Biochemist: The target is the phage transcriptional regulator AlpA from Ktedonobacter.

Target sequence: MSKLKRKVAVVESVFLTVKDVADLFQVDRSTVYNWMYYAGLPSMRVGRRSRRFERSQIEAWAKSREG

Starting minibinder: QLKEFLKEWRKLRREAKKLFEKYPKNEEEIKKEAKKKAKKIIKKYIKHKELRDMFLEPLERAEGSAEEFLDIMKGMPDEIVRRLGELEENQ

Structural biologist: Every structure and binding outcome here comes from prediction, with nothing measured in an assay.

Biochemist: The first step is E63K+E67F+E79Q. Binder E63 and E67 form salt bridges with target R45 and R29, and E79 lies against target Y38. Does the predicted hold change?

Structural biologist: Yes, it loosens, so the starting design remains the incumbent. No reliable pose emerges. Removing acids that face arginines probably hurts, though no swap is isolated.

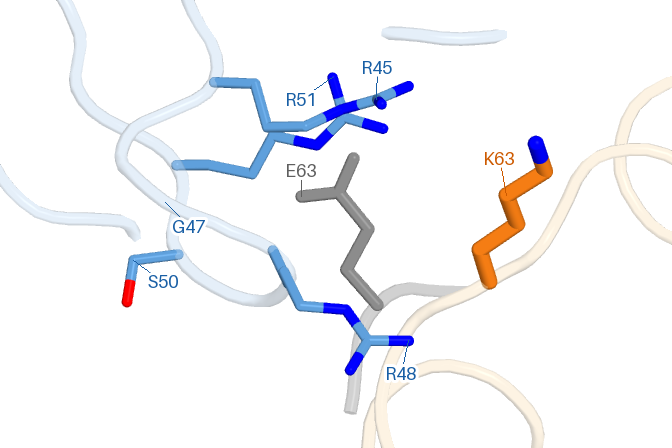
E63K near target R45, R48 and R51, with the old side chain gray, the new orange and target residues blue. Throughout, dashed lines are the polar contacts of just the one model drawn; the description keeps to bonds found in a majority of the models.

Biochemist: Binder K31, in helix 2, has no steady target contact. K31L would impair predicted recognition. True?

Structural biologist: Not true; it improves, and K31L is kept. Leucine makes no steady contact either, but binder E68 gains a hydrogen bond to target Y37, suggesting an indirect effect.

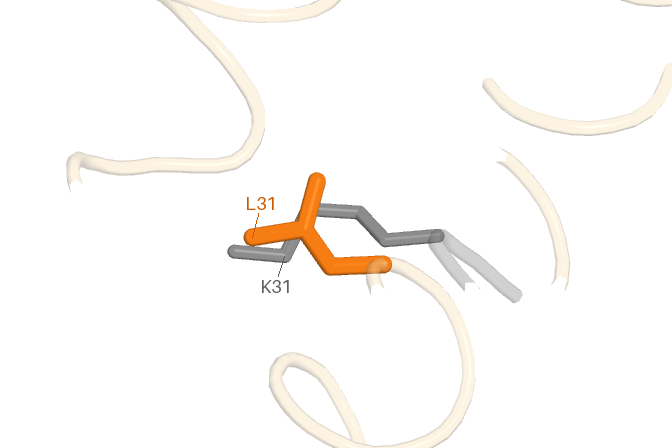
K31L, with no target residue close enough to draw.

Biochemist: Binder P58 rests on target Y37 and Y38, A62 grazes Y37 and R45, and R83 hydrogen-bonds to the Y38 backbone. Would P58M+A62Y+R83Y compromise the hold?

Structural biologist: Yes, severely in the prediction, and the placement becomes uncertain. Extra bulk may crowd the target's tyrosines.

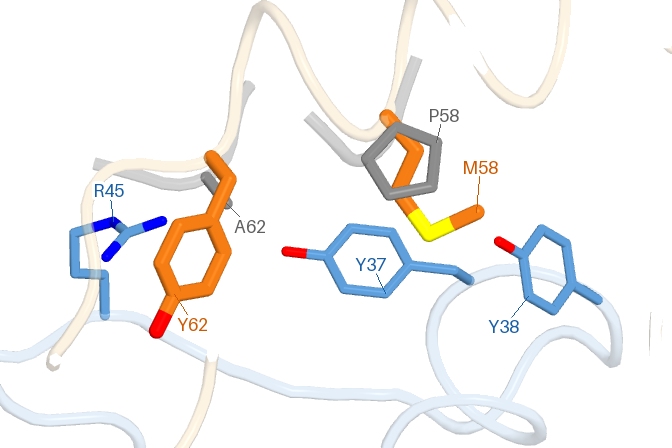
P58M and A62Y laid onto the earlier pose, by target Y37, Y38 and R45.

Biochemist: Binder E28 brushes target R48, E63 brushes R45 and R48, and D71 touches Y33 and pairs with R29. Does E28W+E63D+D71Y bind any differently?

Structural biologist: Not really; predicted binding is about level, so the incumbent stays. Binder W28 and D63 lean on target R48, and Y71 on R29, S30 and Y33. Added packing may offset the lost salt bridge.

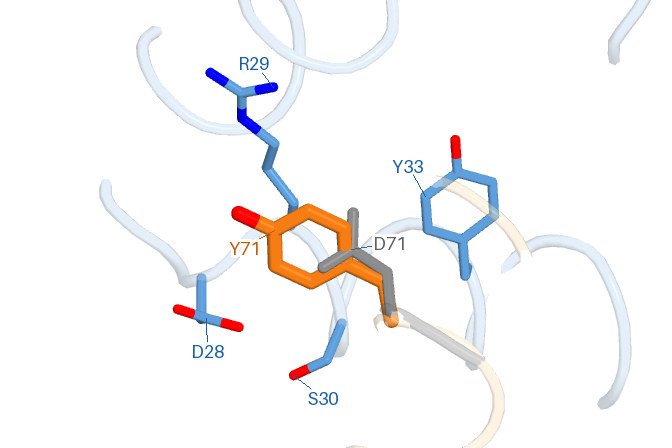
D71Y beside target D28, R29, S30 and Y33.

Biochemist: Binder F55 sits against target Y38, while E28 and E63 skim the arginines. E28K+F55Y+E63Q would impair recognition. True?

Structural biologist: True, predicted recognition falls sharply, with no dependable pose. A more positive binder plausibly suits those arginines poorly, though F55Y could contribute.

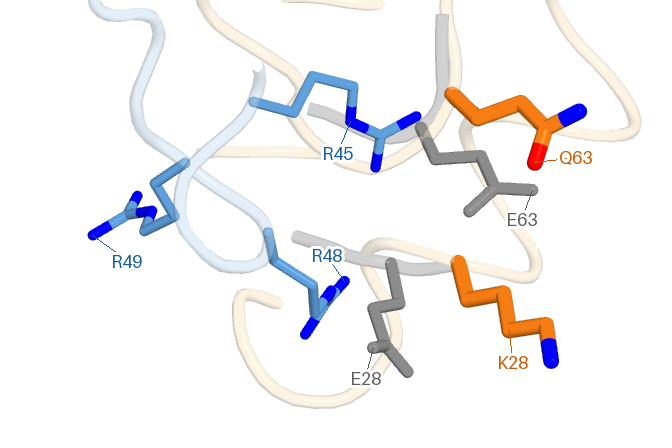
E63Q and E28K near target R45, R48 and R49.

Biochemist: Binder I72, in helix 4, contacts target Y33 and Y37, I80 has no steady partner, and E63 still skims R45 and R48. Would E63N+I72V+I80V compromise the hold?

Structural biologist: Unlikely; the modelled hold tightens, and all three carry forward. V72 keeps both tyrosines, N63 and V80 have no steady contact, and binder E28 gains a salt bridge to target R48. That may help, but the credit cannot be divided.

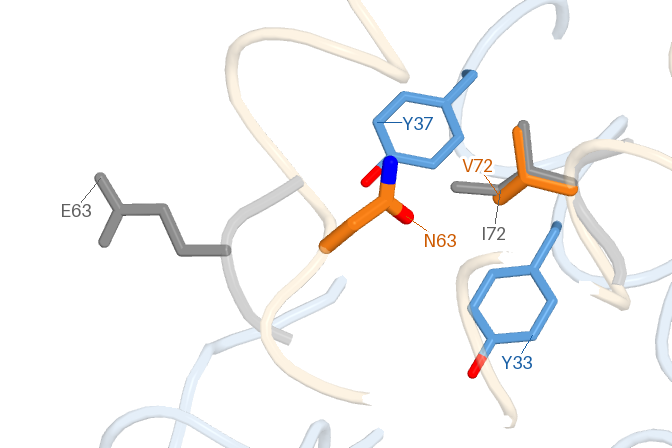
I72V and E63N, with target Y33 and Y37.

Biochemist: Binder A62 grazes target Y37, E67 pairs with R29, and G75 makes a backbone hydrogen bond to N34. Does A62N+E67Q+G75N alter the hold?

Structural biologist: Yes, the predicted hold is far weaker, and no pose is trustworthy. Both the lost charge and a side chain where glycine lets the helix approach closely are suspects.

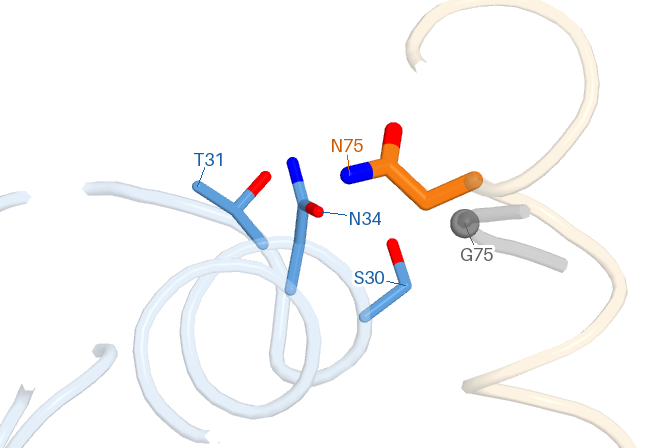
G75N near target S30, T31 and N34.

Biochemist: Replacing binder P58, against target Y37 and Y38, with threonine, P58T, would impair recognition. True?

Structural biologist: Not true; predicted recognition improves, giving a new incumbent. T58 touches the same rings, although binder E28 loses its bridge to target R48. Threonine may suit helix 3 better than proline while staying compact.

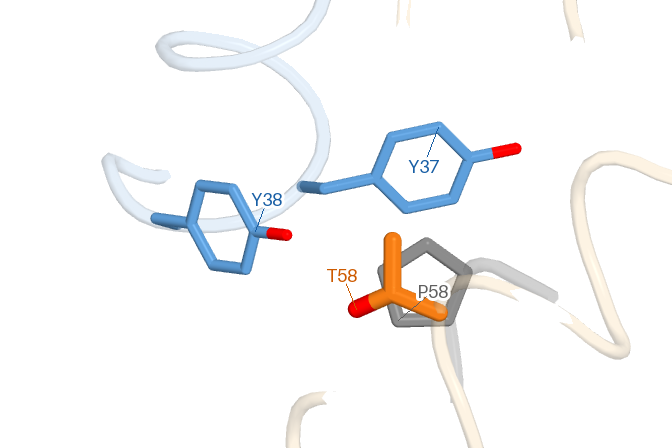
P58T against target Y37 and Y38.

Biochemist: Binder E79 lies against target Y38. Would E79V compromise the hold?

Structural biologist: Yes, greatly by prediction, leaving no convincing pose. Glutamate's reach or charge may matter beside that ring.

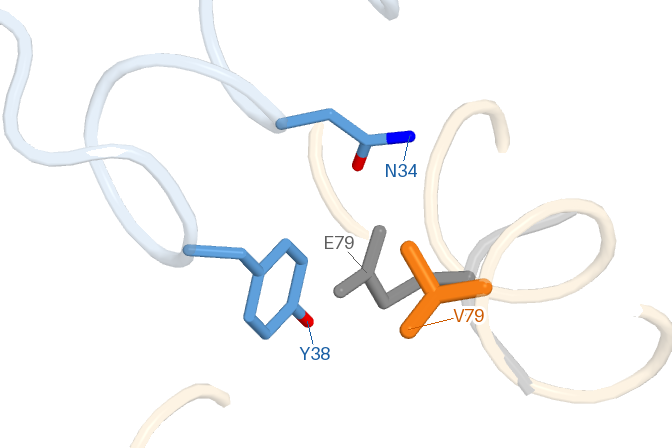
E79V laid onto the earlier pose, near target N34 and Y38.

Biochemist: Binder F55 contacts target Y38, and G64 skims R45, R48 and R49. E68 touches Y33, hydrogen-bonds to Y37 and pairs with R51. Does F55L+G64A+E68D change things?

Structural biologist: Yes, computed binding drops steeply and the docking is unresolved. Aspartate may be too short for E68's partners, but either companion swap could be responsible.

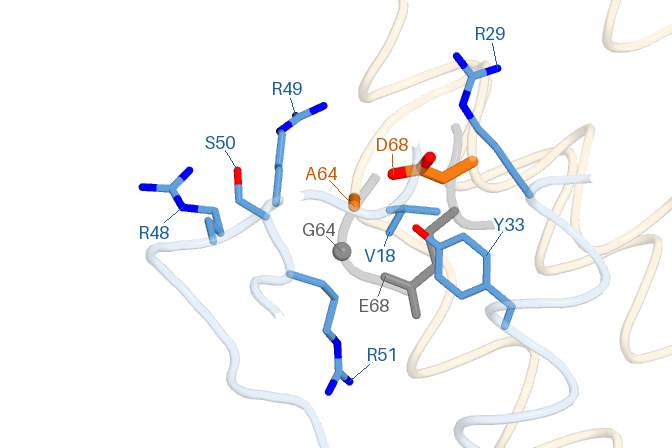
E68D and G64A, with target Y33, R48, R49 and R51 among the neighbours.

Biochemist: Back at binder E79, on target Y38: E79P would impair recognition. True?

Structural biologist: True, it is predicted to suffer. P79 still touches target Y38, and binder T58 gains a hydrogen bond to it. Like valine, proline lacks glutamate's length and charge, and it may also strain helix 4.

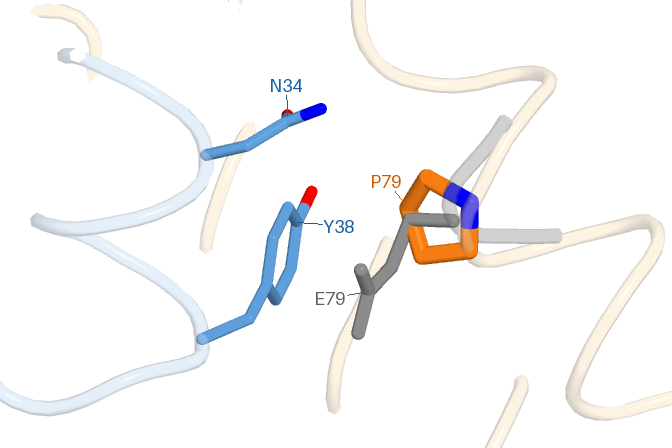
E79P near target N34 and Y38.

Biochemist: Binder E28 and A66 currently lack steady contacts, while D71 touches target Y33 and pairs with R29. Would E28D+A66G+D71A compromise the hold?

Structural biologist: Unlikely; the predicted hold tightens, and this becomes the incumbent. Binder D28 bridges to target R48 and R49. A71 nestles against target S30 and Y33, its backbone bonding to N34, while G66 has no steady partner. Binder N63 now engages target R48, though R61 nears the like-charged R45. Binder M54 and F55 leave target Y38, and E68 loses its packing against R51. The swaps together seem to reseat the binder.

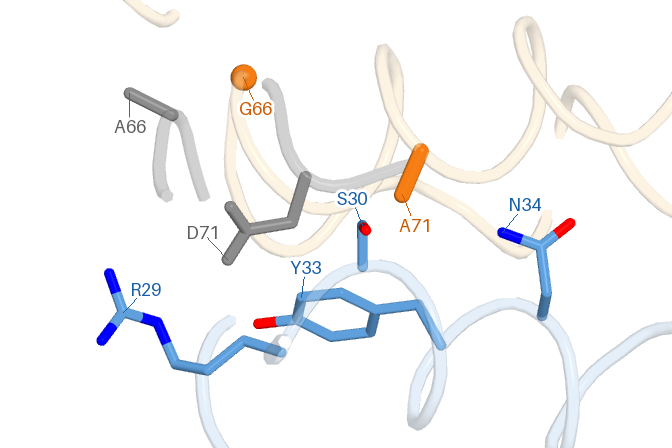
D71A and A66G near target R29, S30, Y33 and N34.

Biochemist: Binder N63 hydrogen-bonds to target R45 and R51, and through backbone to R48. G75 just reaches N34 and Y38, and N90 has no steady contact. Does N63E+G75S+N90Q hold differently?

Structural biologist: Yes, far more weakly in the model, with no settled pose. Disturbing the loop's hydrogen bonds or filling the space at binder 75 could explain it.

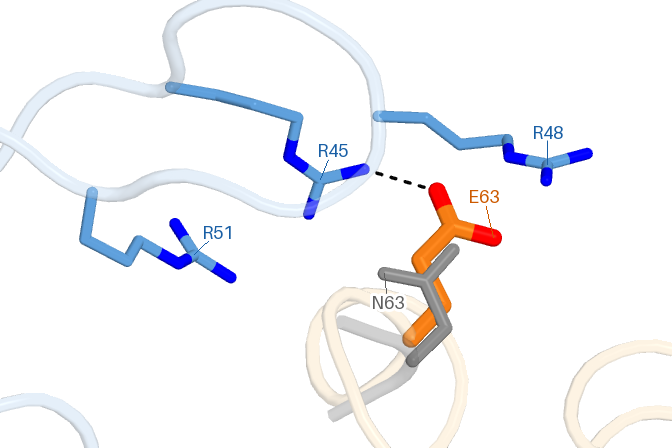
N63E near target R45, R48 and R51.

Biochemist: Binder D28 pairs with target R48 and R49, L31 grazes R48, and G75 grazes N34 and Y38. D28K+L31Q+G75V would impair recognition. True?

Structural biologist: True, and heavily, says the prediction, which cannot place the binder reliably. Lysine would face like charges, though the other swaps may also hurt.

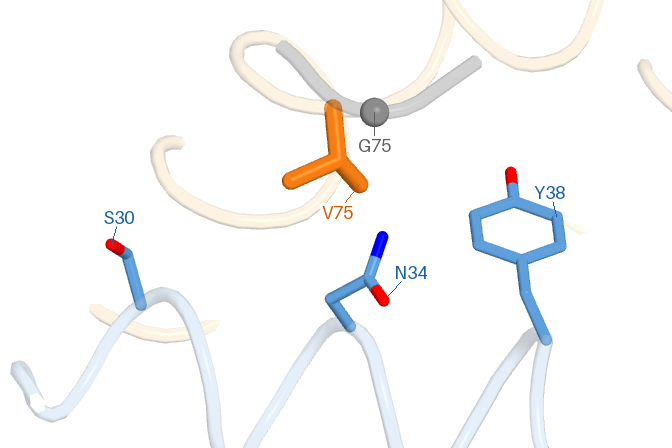
G75V near target S30, N34 and Y38.

Biochemist: Binder T58 rests on target Y37 and Y38. Would T58Y compromise the hold?

Structural biologist: Yes, the expected hold weakens. Y58 touches both rings, and binder A62 gains a backbone hydrogen bond to target Y37. The contacts don't explain the decline; perhaps the ring is too bulky.

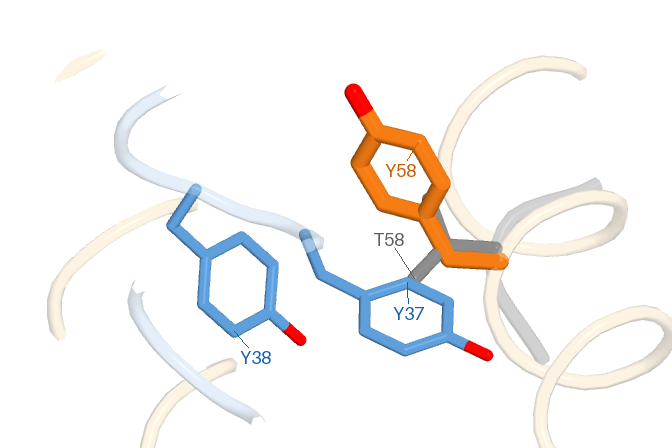
T58Y against target Y37 and Y38.

Biochemist: Binder D28 pairs with target R48 and R49, E68 engages Y33, Y37 and R51, and G75 skims N34 and Y38. Does D28W+E68G+G75I shift the hold?

Structural biologist: Yes, much of the predicted hold goes, along with any clear pose. Losing two bridging acids while enlarging binder 75 offers several possible causes.

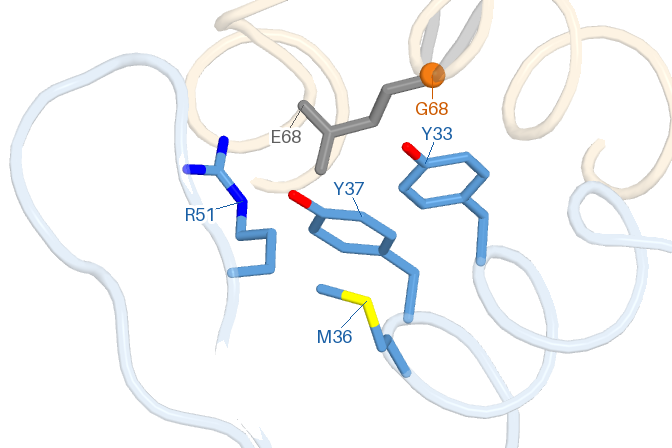
E68G laid onto the earlier pose, by target Y33, M36, Y37 and R51.

Biochemist: Binder E67 lies against target R29 and Y33 and forms a salt bridge with R29. E67Q alone would impair recognition. True?

Structural biologist: True, the predicted loss is large. Q67 keeps only target Y33. Binder N63 loses its bond to target R51, and R61 moves away from R45. Glutamine is nearly glutamate's shape, so the charge probably matters.

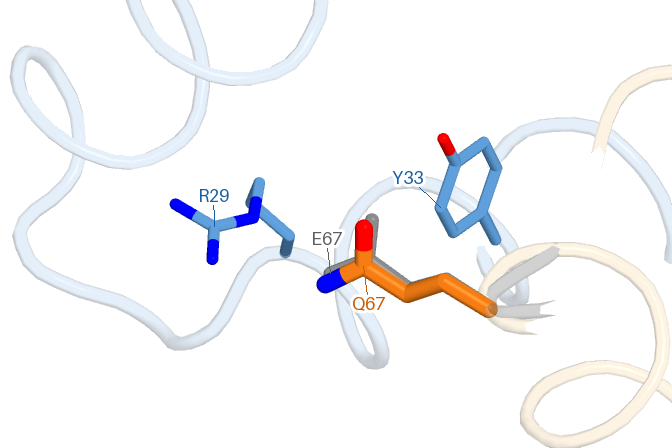
E67Q beside target R29 and Y33.

Biochemist: Binder V72 touches target Y37 and makes a backbone hydrogen bond to Y38. Would V72L compromise the hold?

Structural biologist: Yes, drastically in the prediction. L72 keeps both contacts, but binder T58 leaves target Y38, and R61 loses its backbone bonds to Y37 and R45. Since isoleucine was accommodated earlier, leucine's different branching may displace helix 3.

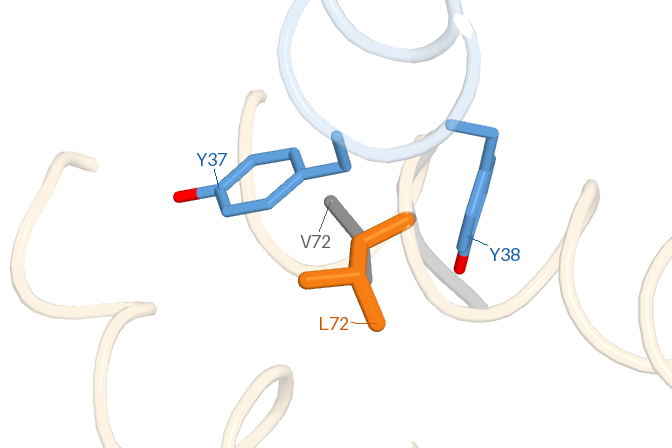
V72L beside target Y37 and Y38.

Biochemist: Binder T58 contacts target Y37 and Y38, A62 contacts Y37, and N63 bonds to R45, R48 and R51. Does T58V+A62E+N63E hold differently?

Structural biologist: Yes, the predicted hold is much poorer. V58 and E62 retain their tyrosine contacts, and binder F55 regains target Y38. E63 pairs with target R45, but N63's hydrogen bonds vanish, as do binder R61's backbone bonds and its closeness to R45. One salt bridge seemingly cannot replace that network.

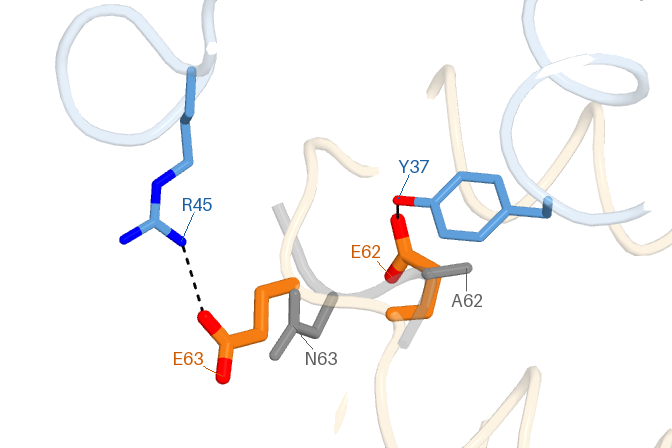
N63E and A62E near target Y37 and R45, with the old binder laid onto the new pose.

Biochemist: Which design is best overall, and what does this target want?

Structural biologist: The incumbent carrying E28D+K31L+P58T+E63N+A66G+D71A+I72V+I80V, predicted to bind far better than the start, with a confidently modelled interface.

Final sequence: QLKEFLKEWRKLRREAKKLFEKYPKNEDEILKEAKKKAKKIIKKYIKHKELRDMFLETLERANGSGEEFLAVMKGMPDEVVRRLGELEENQ

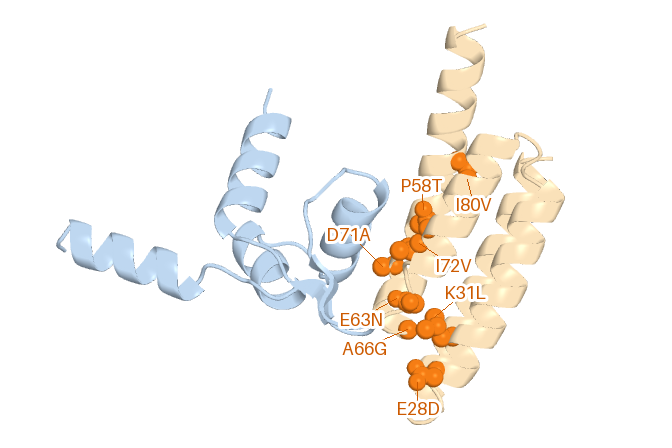
The final complex, target pale blue and binder pale orange, with side chains that differ from the start as orange spheres.

Structural biologist: The predictions favor acids facing the target's arginines: binder E67 for R29, E68 for R51, D28 for R48 and R49, and E27 for R49. Of these, only E67 is tested alone. In the loop, they favor N63, whose hydrogen bonds link target R45, R48 and R51.

Around target Y33, Y37 and Y38, they favor compact binder residues, T58, A62, A71 and V72, with the longer M76 and E79 against Y38. These may allow the close approach behind the backbone hydrogen bonds of binder R61, A71 and V72. Leucine is favored over lysine at binder 31, apparently indirectly.

They argue against neutralizing binder E67, tyrosine at 58, leucine at 72, and valine or proline at 79. Lysine at binder 28 or 63 and any replacement of G75 also look unfavorable, though those appear only alongside other swaps.